# Side-chain requirements of a minibinder against dUTP diphosphatase

The surface of dUTP diphosphatase covered by the binder consisted of β-strands bearing leucine and methionine side chains, bordered by loops with many polar and charged residues. A 65-residue minibinder lay across it, using its first and third helices.

Target sequence: MKTRGFEKVAKYMDVEFPMPERKTQFSAGYDISAAEEVVLEPGKLVLVPTGVKAYMQTGEFLGLHIRSSMAVKKHLMLVNNVGIIDADYYNNADNEGHIMVALMNMGTEAVTIPQGERIAQGIFFNYLTVDDDDKIEKAVRGGGFGSTGK

Starting binder sequence: SPDEEEFIEGVEQVIRWRMQLRHEDALALALQKLERLKHDREGGNILIGVVNQARQRIAAQRAAQ

Modelled complex:
Amino acid sequence: MKTRGFEKVAKYMDVEFPMPERKTQFSAGYDISAAEEVVLEPGKLVLVPTGVKAYMQTGEFLGLHIRSSMAVKKHLMLVNNVGIIDADYYNNADNEGHIMVALMNMGTEAVTIPQGERIAQGIFFNYLTVDDDDKIEKAVRGGGFGSTGK
Amino acid sequence: SPDEEEFIEGVEQVIRWRMQLRHEDALALALQKLERLKHDREGGNILIGVVNQARQRIAAQRAAQ
Repeated sequence: MKTRGFEKVAKYMDVEFPMPERKTQFSAGYDISAAEEVVLEPGKLVLVPTGVKAYMQTGEFLGLHIRSSMAVKKHLMLVNNVGIIDADYYNNADNEGHIMVALMNMGTEAVTIPQGERIAQGIFFNYLTVDDDDKIEKAVRGGGFGSTGK
Repeated sequence: SPDEEEFIEGVEQVIRWRMQLRHEDALALALQKLERLKHDREGGNILIGVVNQARQRIAAQRAAQ
């Protein structure tokens, strides 16, 4: 029975990196690793591939938050503050639901993120809806980057 | 992809202007990029967050005057 979890996307099936896990019994977030080495030059933004997709229940989303070590020690910024991964992103036709982490180097020196290094943490959240939300027609979701106006 | 490159370059410039306290310029560029990329679900969702941050910074700047 599939309730909530992470899976590798096909492109990274044979690539070695830690699958997301909680570090301790009391930590809220699942550590998310870079699927490959990336280099961030000063002032440059990189979409860091994680090699994973996430499934969850209706009424939930996965929130992506930068790790404190990345922010404080490496001077990296998650450009949208919190990444929001919707439940219907999983297995979408455009990119299979591949989670990318948008990091920008706010420092003055190049930063190398080795393959397998933990870059973010993911926390599953519930969200609430307004009265009569189920009576409002919902748009059909398109894919990720590369969609041509759908 | 061309859309990904446009997104990356746009956000880089938005952040550069933000760091220079040019919040009105940052907002204008973020809105421009959002309009062009609004149908890209991932890029559009990220740009909405970037726009909201720019609006918050303008509001904070005006409140401090």

All structures were computer models, and the effects on binding were predicted from their interfaces rather than measured. Each candidate was compared with its parent, the best design up to that point.

## The strand edge and the loop before helix 3

The first substitution, E12I, lay in helix 1, where E12 rested against target K44, L45 and M104, forming a salt bridge with K44 and a hydrogen bond to the L45 backbone. The prediction was weaker binding, and the parent was kept. The candidate could not be placed reliably on the target. Isoleucine can make neither polar interaction, which probably accounted for the decline.

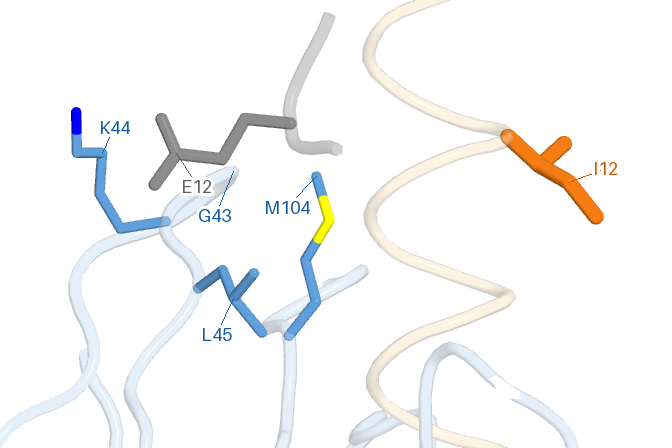
E12I laid onto the parent's pose, with the old side chain in gray, the new one in orange and target G43, K44, L45 and M104 in blue. In every panel, a dashed line is a polar contact in that particular model; the text goes by what most predictions agree on, which may be fewer bonds.

D40N altered a binder loop residue that only grazed target G143, G144 and F145. This variant behaved in the models as a compromised binder and was set aside. Its position on the target was uncertain, and the aspartate's faint contacts did not explain the result.

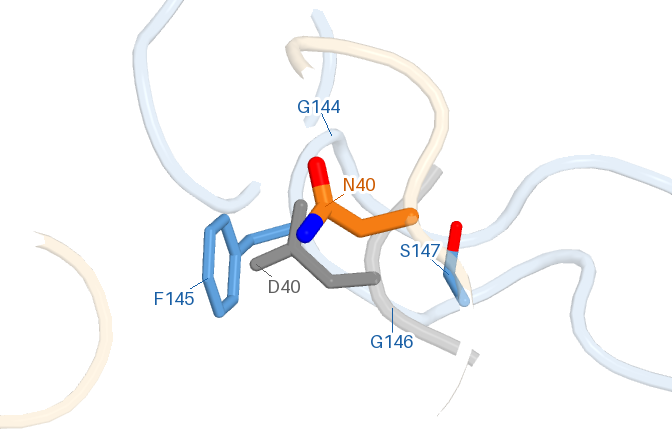
D40N beside target G144, F145, G146 and S147.

## The start of helix 3

G43L added a side chain where the binder's glycine had scarcely reached target F145. Swapped into the parent, it greatly boosted predicted binding and was carried forward. L43 lay against target L47, while binder E42 gained contact with target M100, including a hydrogen bond to its backbone, and binder V50 met target V79. Leucine may have helped both by covering nonpolar surface and by steadying the helix, which glycine tends to loosen.

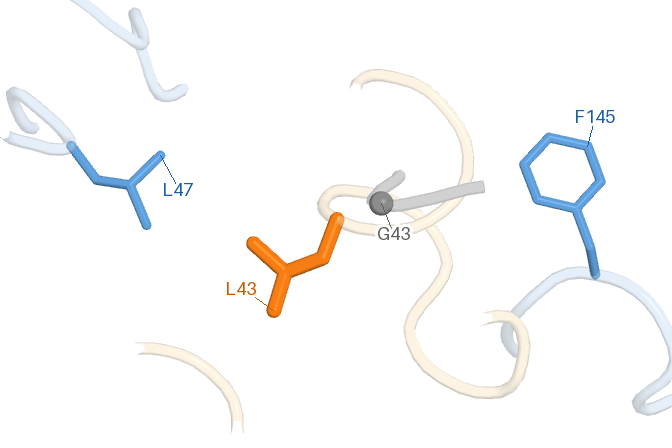
G43L with target L47 and F145.

R41Q/G44R/V50L changed helix 3 more widely. Binder R41 had formed a salt bridge and a backbone hydrogen bond with target D88 and touched Y89, R141, G143 and G144; binder G44 had brushed target F145, and V50 had rested on target V79. Carrying these substitutions, the binder was severely impaired in predicted binding, so none was retained. No dependable complex emerged, and the damage could not be assigned to any one change.

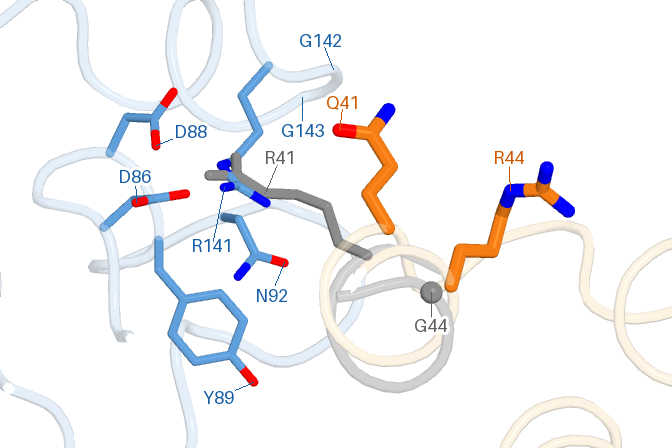
R41Q and G44R near target D86, D88, Y89, N92 and R141.

E42L replaced a glutamate that contacted target Y89 and M100 and hydrogen-bonded to the M100 backbone. The computed verdict was much stronger binding, and this candidate became the parent. L42 kept the M100 contact without the hydrogen bond. A nonpolar side chain probably suited the methionine better than a carboxylate, which is costly to withdraw from water.

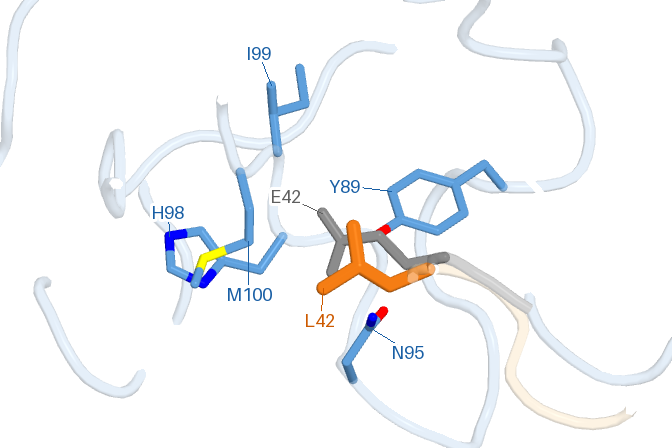
E42L among target Y89, N95, H98, I99 and M100.

## The patch around target V79 and N80

I8L/I15V/Q53V involved both contacting helices. Binder I8 had touched target L45, and I15 had sat among target M77, M104 and M106; binder Q53 had hydrogen-bonded to the target V79 backbone while lying against N80 and N81. The variant was modelled as an improved binder, and all three substitutions were kept. L8 and V53 preserved the earlier packing, V15 added contact with V79, and binder R18 now bonded to the V79 backbone in place of Q53. The smaller side chains may have let the helices settle more closely, although their separate contributions were not resolved.

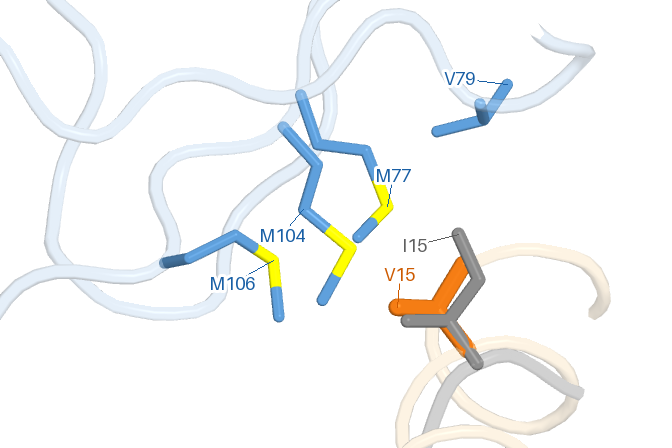
I15V with target M77, V79, M104 and M106.

V50F enlarged a helix 3 residue that by now contacted both target V79 and N80. Introduced into the parent, it sharply impaired predicted binding and was dropped. F50 retained only V79. Although binder R41 regained its hydrogen bond to the target D88 backbone, helix 1 suffered: E4 left target L47, and V15 and R18 lost their links to V79. The ring probably propped that helix away from the surface.

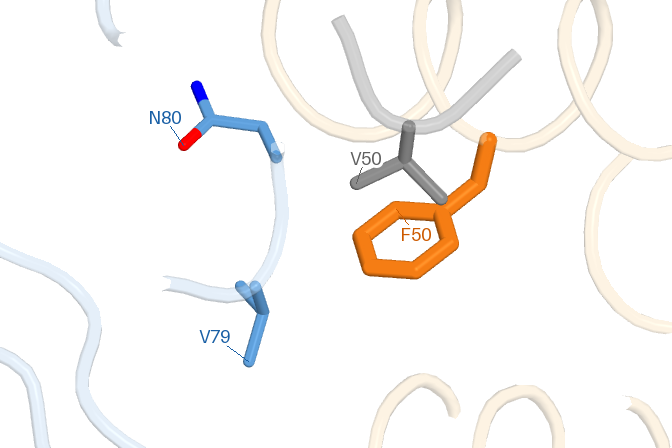
V50F against target V79 and N80.

## The binder's loops and the central contacts

D40L returned to the binder loop, where the aspartate now had no persistent partner on the target. With leucine there, predicted binding was essentially unchanged, and the parent stood. L40 grazed target D94, and binder R41 gained packing and a backbone hydrogen bond with the same residue, but binder N45 lost its hydrogen bond to the target I84 backbone. These changes may have cancelled out; a negative charge at position 40 appeared unnecessary in this parent.

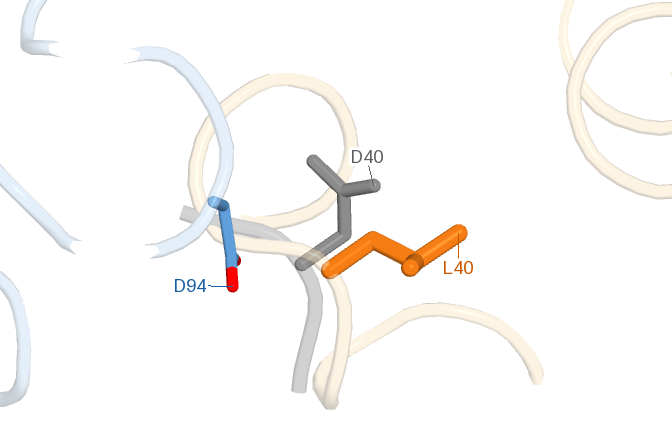
D40L near target D94.

R18V removed the helix 1 arginine that hydrogen-bonded to the backbone of target V79. The prediction was far weaker binding, so arginine stayed. V18 made no lasting contact, and binder V15 also lost touch with V79. Valine is short and has no side-chain hydrogen-bond donor, so it presumably could not tether this part of the helix.

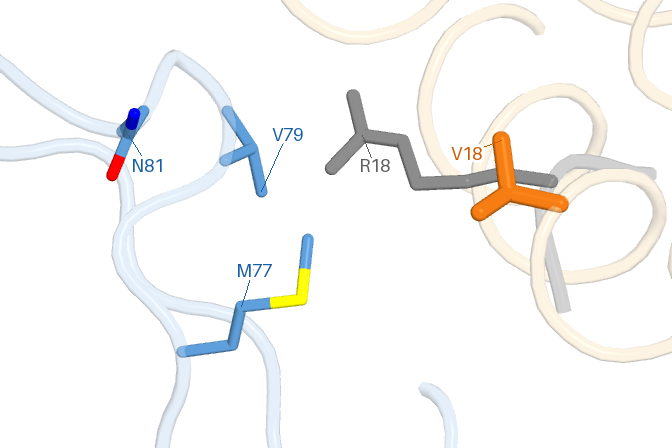
R18V with target M77, V79 and N81.

G49L placed a side chain on helix 3 where glycine had only skimmed target N80. The variant behaved computationally as a badly compromised binder and was discarded. L49 reached target N80, G83 and I84, but the hydrogen bond from binder N45 to the I84 backbone disappeared. Despite its added contacts, leucine probably crowded a place where the helix needed to approach closely.

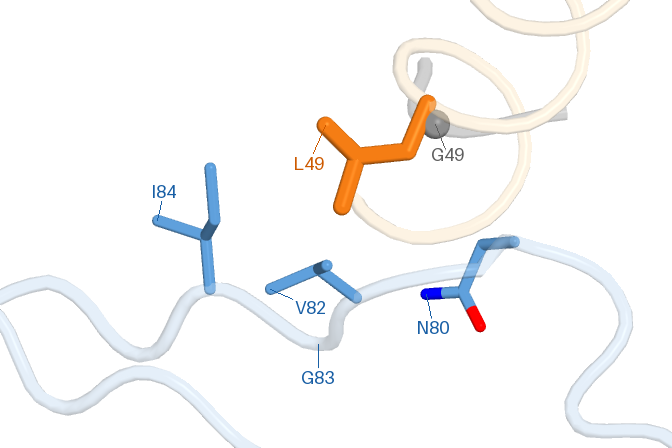
G49L beside target N80, V82, G83 and I84.

L21G stripped the side chain from a binder loop residue that did not consistently meet the target. Placed in the parent, it left predicted binding about the same and was not adopted. Glycine likewise found no steady partner, and binder V53 lost contact with target N81 at no evident cost. Position 21 seemed to contribute little to the interface.

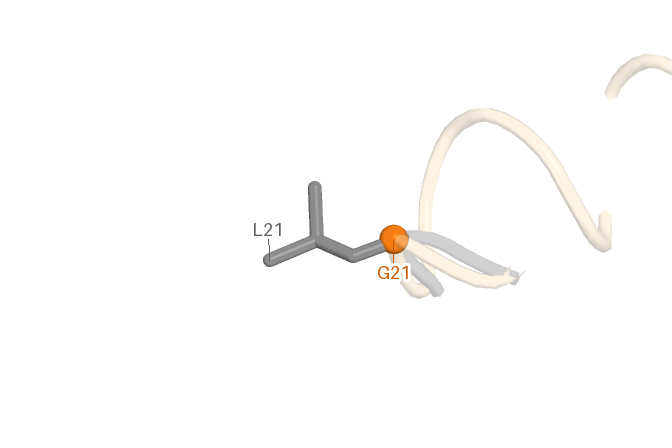
L21G, with no target residue close enough to be drawn.

## The nonpolar face from target L47 to V79

In F7W/L42F/L43I, the original F7 had lain against target L45 and L47, L42 had rested on target M100, and L43 had by this stage only marginal contact with L47. Bearing all three changes, the binder was expected to bind much more weakly, and the parent remained. W7 kept its partners and F42 reached L47 as well as M100, but I43 had no stable contact and binder E4 lost L47. Crowding by the larger rings was a plausible cause, as was isoleucine's lower preference for helices, but neither was tested alone.

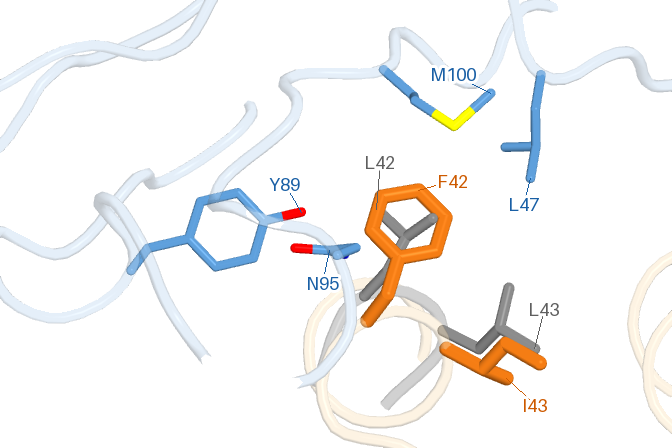
L42F and L43I with target L47, Y89, N95 and M100.

V50S put a small polar residue in place of the valine that covered target V79 and N80. The computed outcome was a large loss of binding, and valine was retained. S50 hardly reached either residue, while binder V53 parted from target N80 and binder R41 from target N92. Together with V50F, this suggested a nonpolar space that serine underfilled and phenylalanine overfilled.

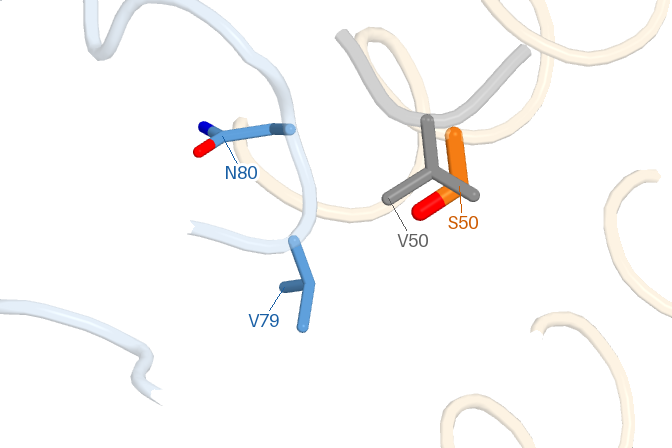
V50S beside target V79 and N80.

## The charged margins

E12D/R41K/I46S affected widely separated contacts. Binder E12 still held target K44, L45 and M104; R41 formed a salt bridge with target D88 and lay against Y89, N92 and R141; and I46 touched target N80 and A102. The variant was predicted to be a severely compromised binder and was not carried forward. Its docking arrangement was unresolved. Aspartate and lysine preserve charge but alter reach and geometry, and serine gives up nonpolar bulk, so any of the three could have contributed.

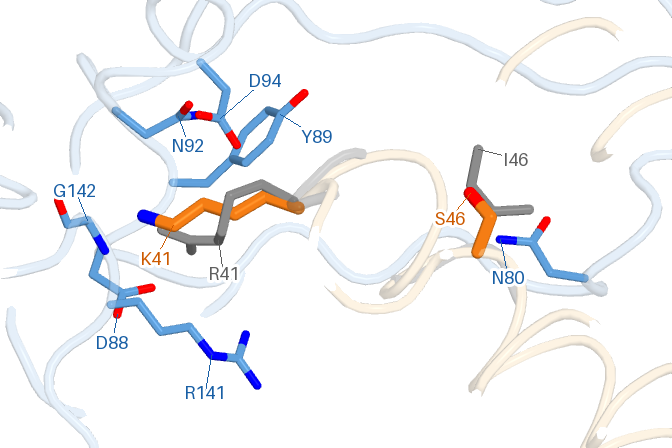
R41K and I46S laid onto the parent's pose, near target N80, D88, Y89, N92 and R141.

R41M changed only the arginine, which paired with target D88 but also sat near the like charge of target R141. Substituted into the parent, methionine did not appreciably alter predicted binding, and arginine was kept. M41 still lay against target Y89, N92 and R141. Relief of repulsion may have offset the lost salt bridge, or packing by a long side chain may have mattered more than charge.

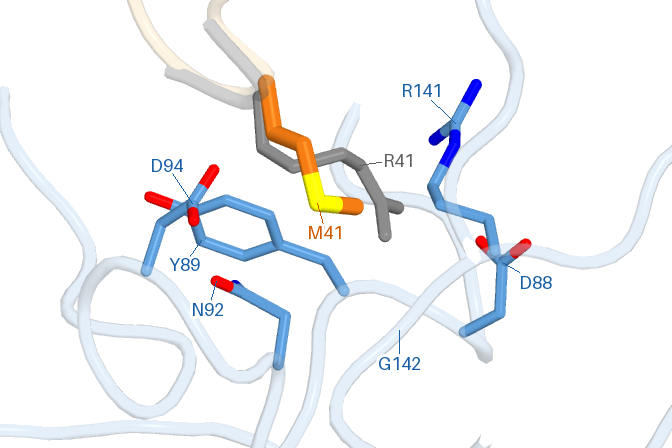
R41M among target D88, Y89, N92 and R141.

## Helix 1 beside the methionine cluster

R18F exchanged the arginine bonded to the target V79 backbone for an aromatic residue. Carrying it, the binder was greatly impaired in modelled binding, and the parent was retained. No trustworthy placement was obtained. Since both valine and phenylalanine fared poorly here, arginine's value probably lay in donating a hydrogen bond at long reach rather than in bulk.

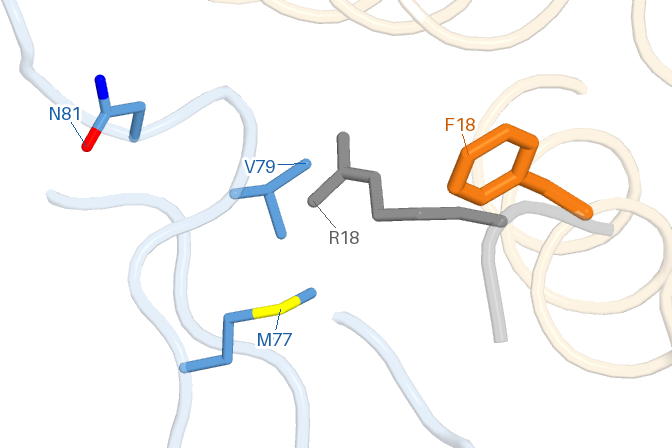
R18F with target M77, V79 and N81.

V15F enlarged the binder residue nestled among target M77, V79, M104 and M106. The prediction was much poorer binding, and the substitution was rejected. F15 touched the same residues, but binder R18 and N45 lost their hydrogen bonds to the target backbone, and R41 lost target N92. The ring probably fitted only by shifting the binder, disturbing contacts on both helices.

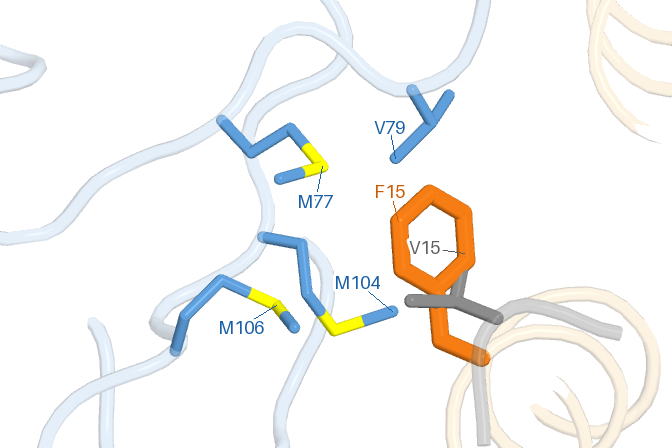
V15F among target M77, V79, M104 and M106.

## The interface as a whole

The best design carried I8L/I15V/E42L/G43L/Q53V. Its interface was modelled with confidence, and it was predicted to bind far better than the starting design.

Final binder sequence: SPDEEEFLEGVEQVVRWRMQLRHEDALALALQKLERLKHDRLLGNILIGVVNVARQRIAAQRAAQ

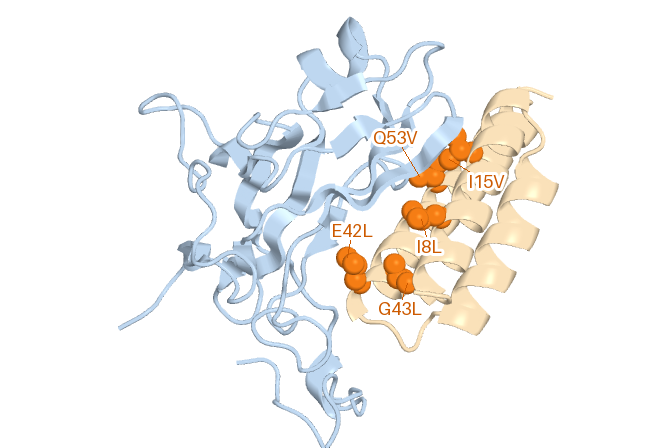
The final complex, with the target in pale blue, the binder in pale orange and side chains that differ from the start as orange spheres.

Against this target, the predictions favored closely fitted nonpolar side chains. The clearest gains came from leucine at binder positions 42 and 43, near target M100 and L47. Valine suited position 50 over target V79 and N80, while L8, V15 and V53 were favored as a group. Binder F7, V11, M19 and I46 completed the nonpolar face, although none was varied alone.

The models also favored polar anchors around that face: glutamate at binder position 12 for target K44 and the L45 backbone, and arginine at 18 for the V79 backbone. Position 41 accepted either arginine or methionine, and the loops tolerated L21G and D40L, though D40N was unfavorable in the starting design. The changes to avoid, according to the predictions, were nonpolar replacements at 12 or 18, serine at 50, and excess bulk where the helices approached the target closely, namely phenylalanine at 15 or 50 and leucine in place of G49.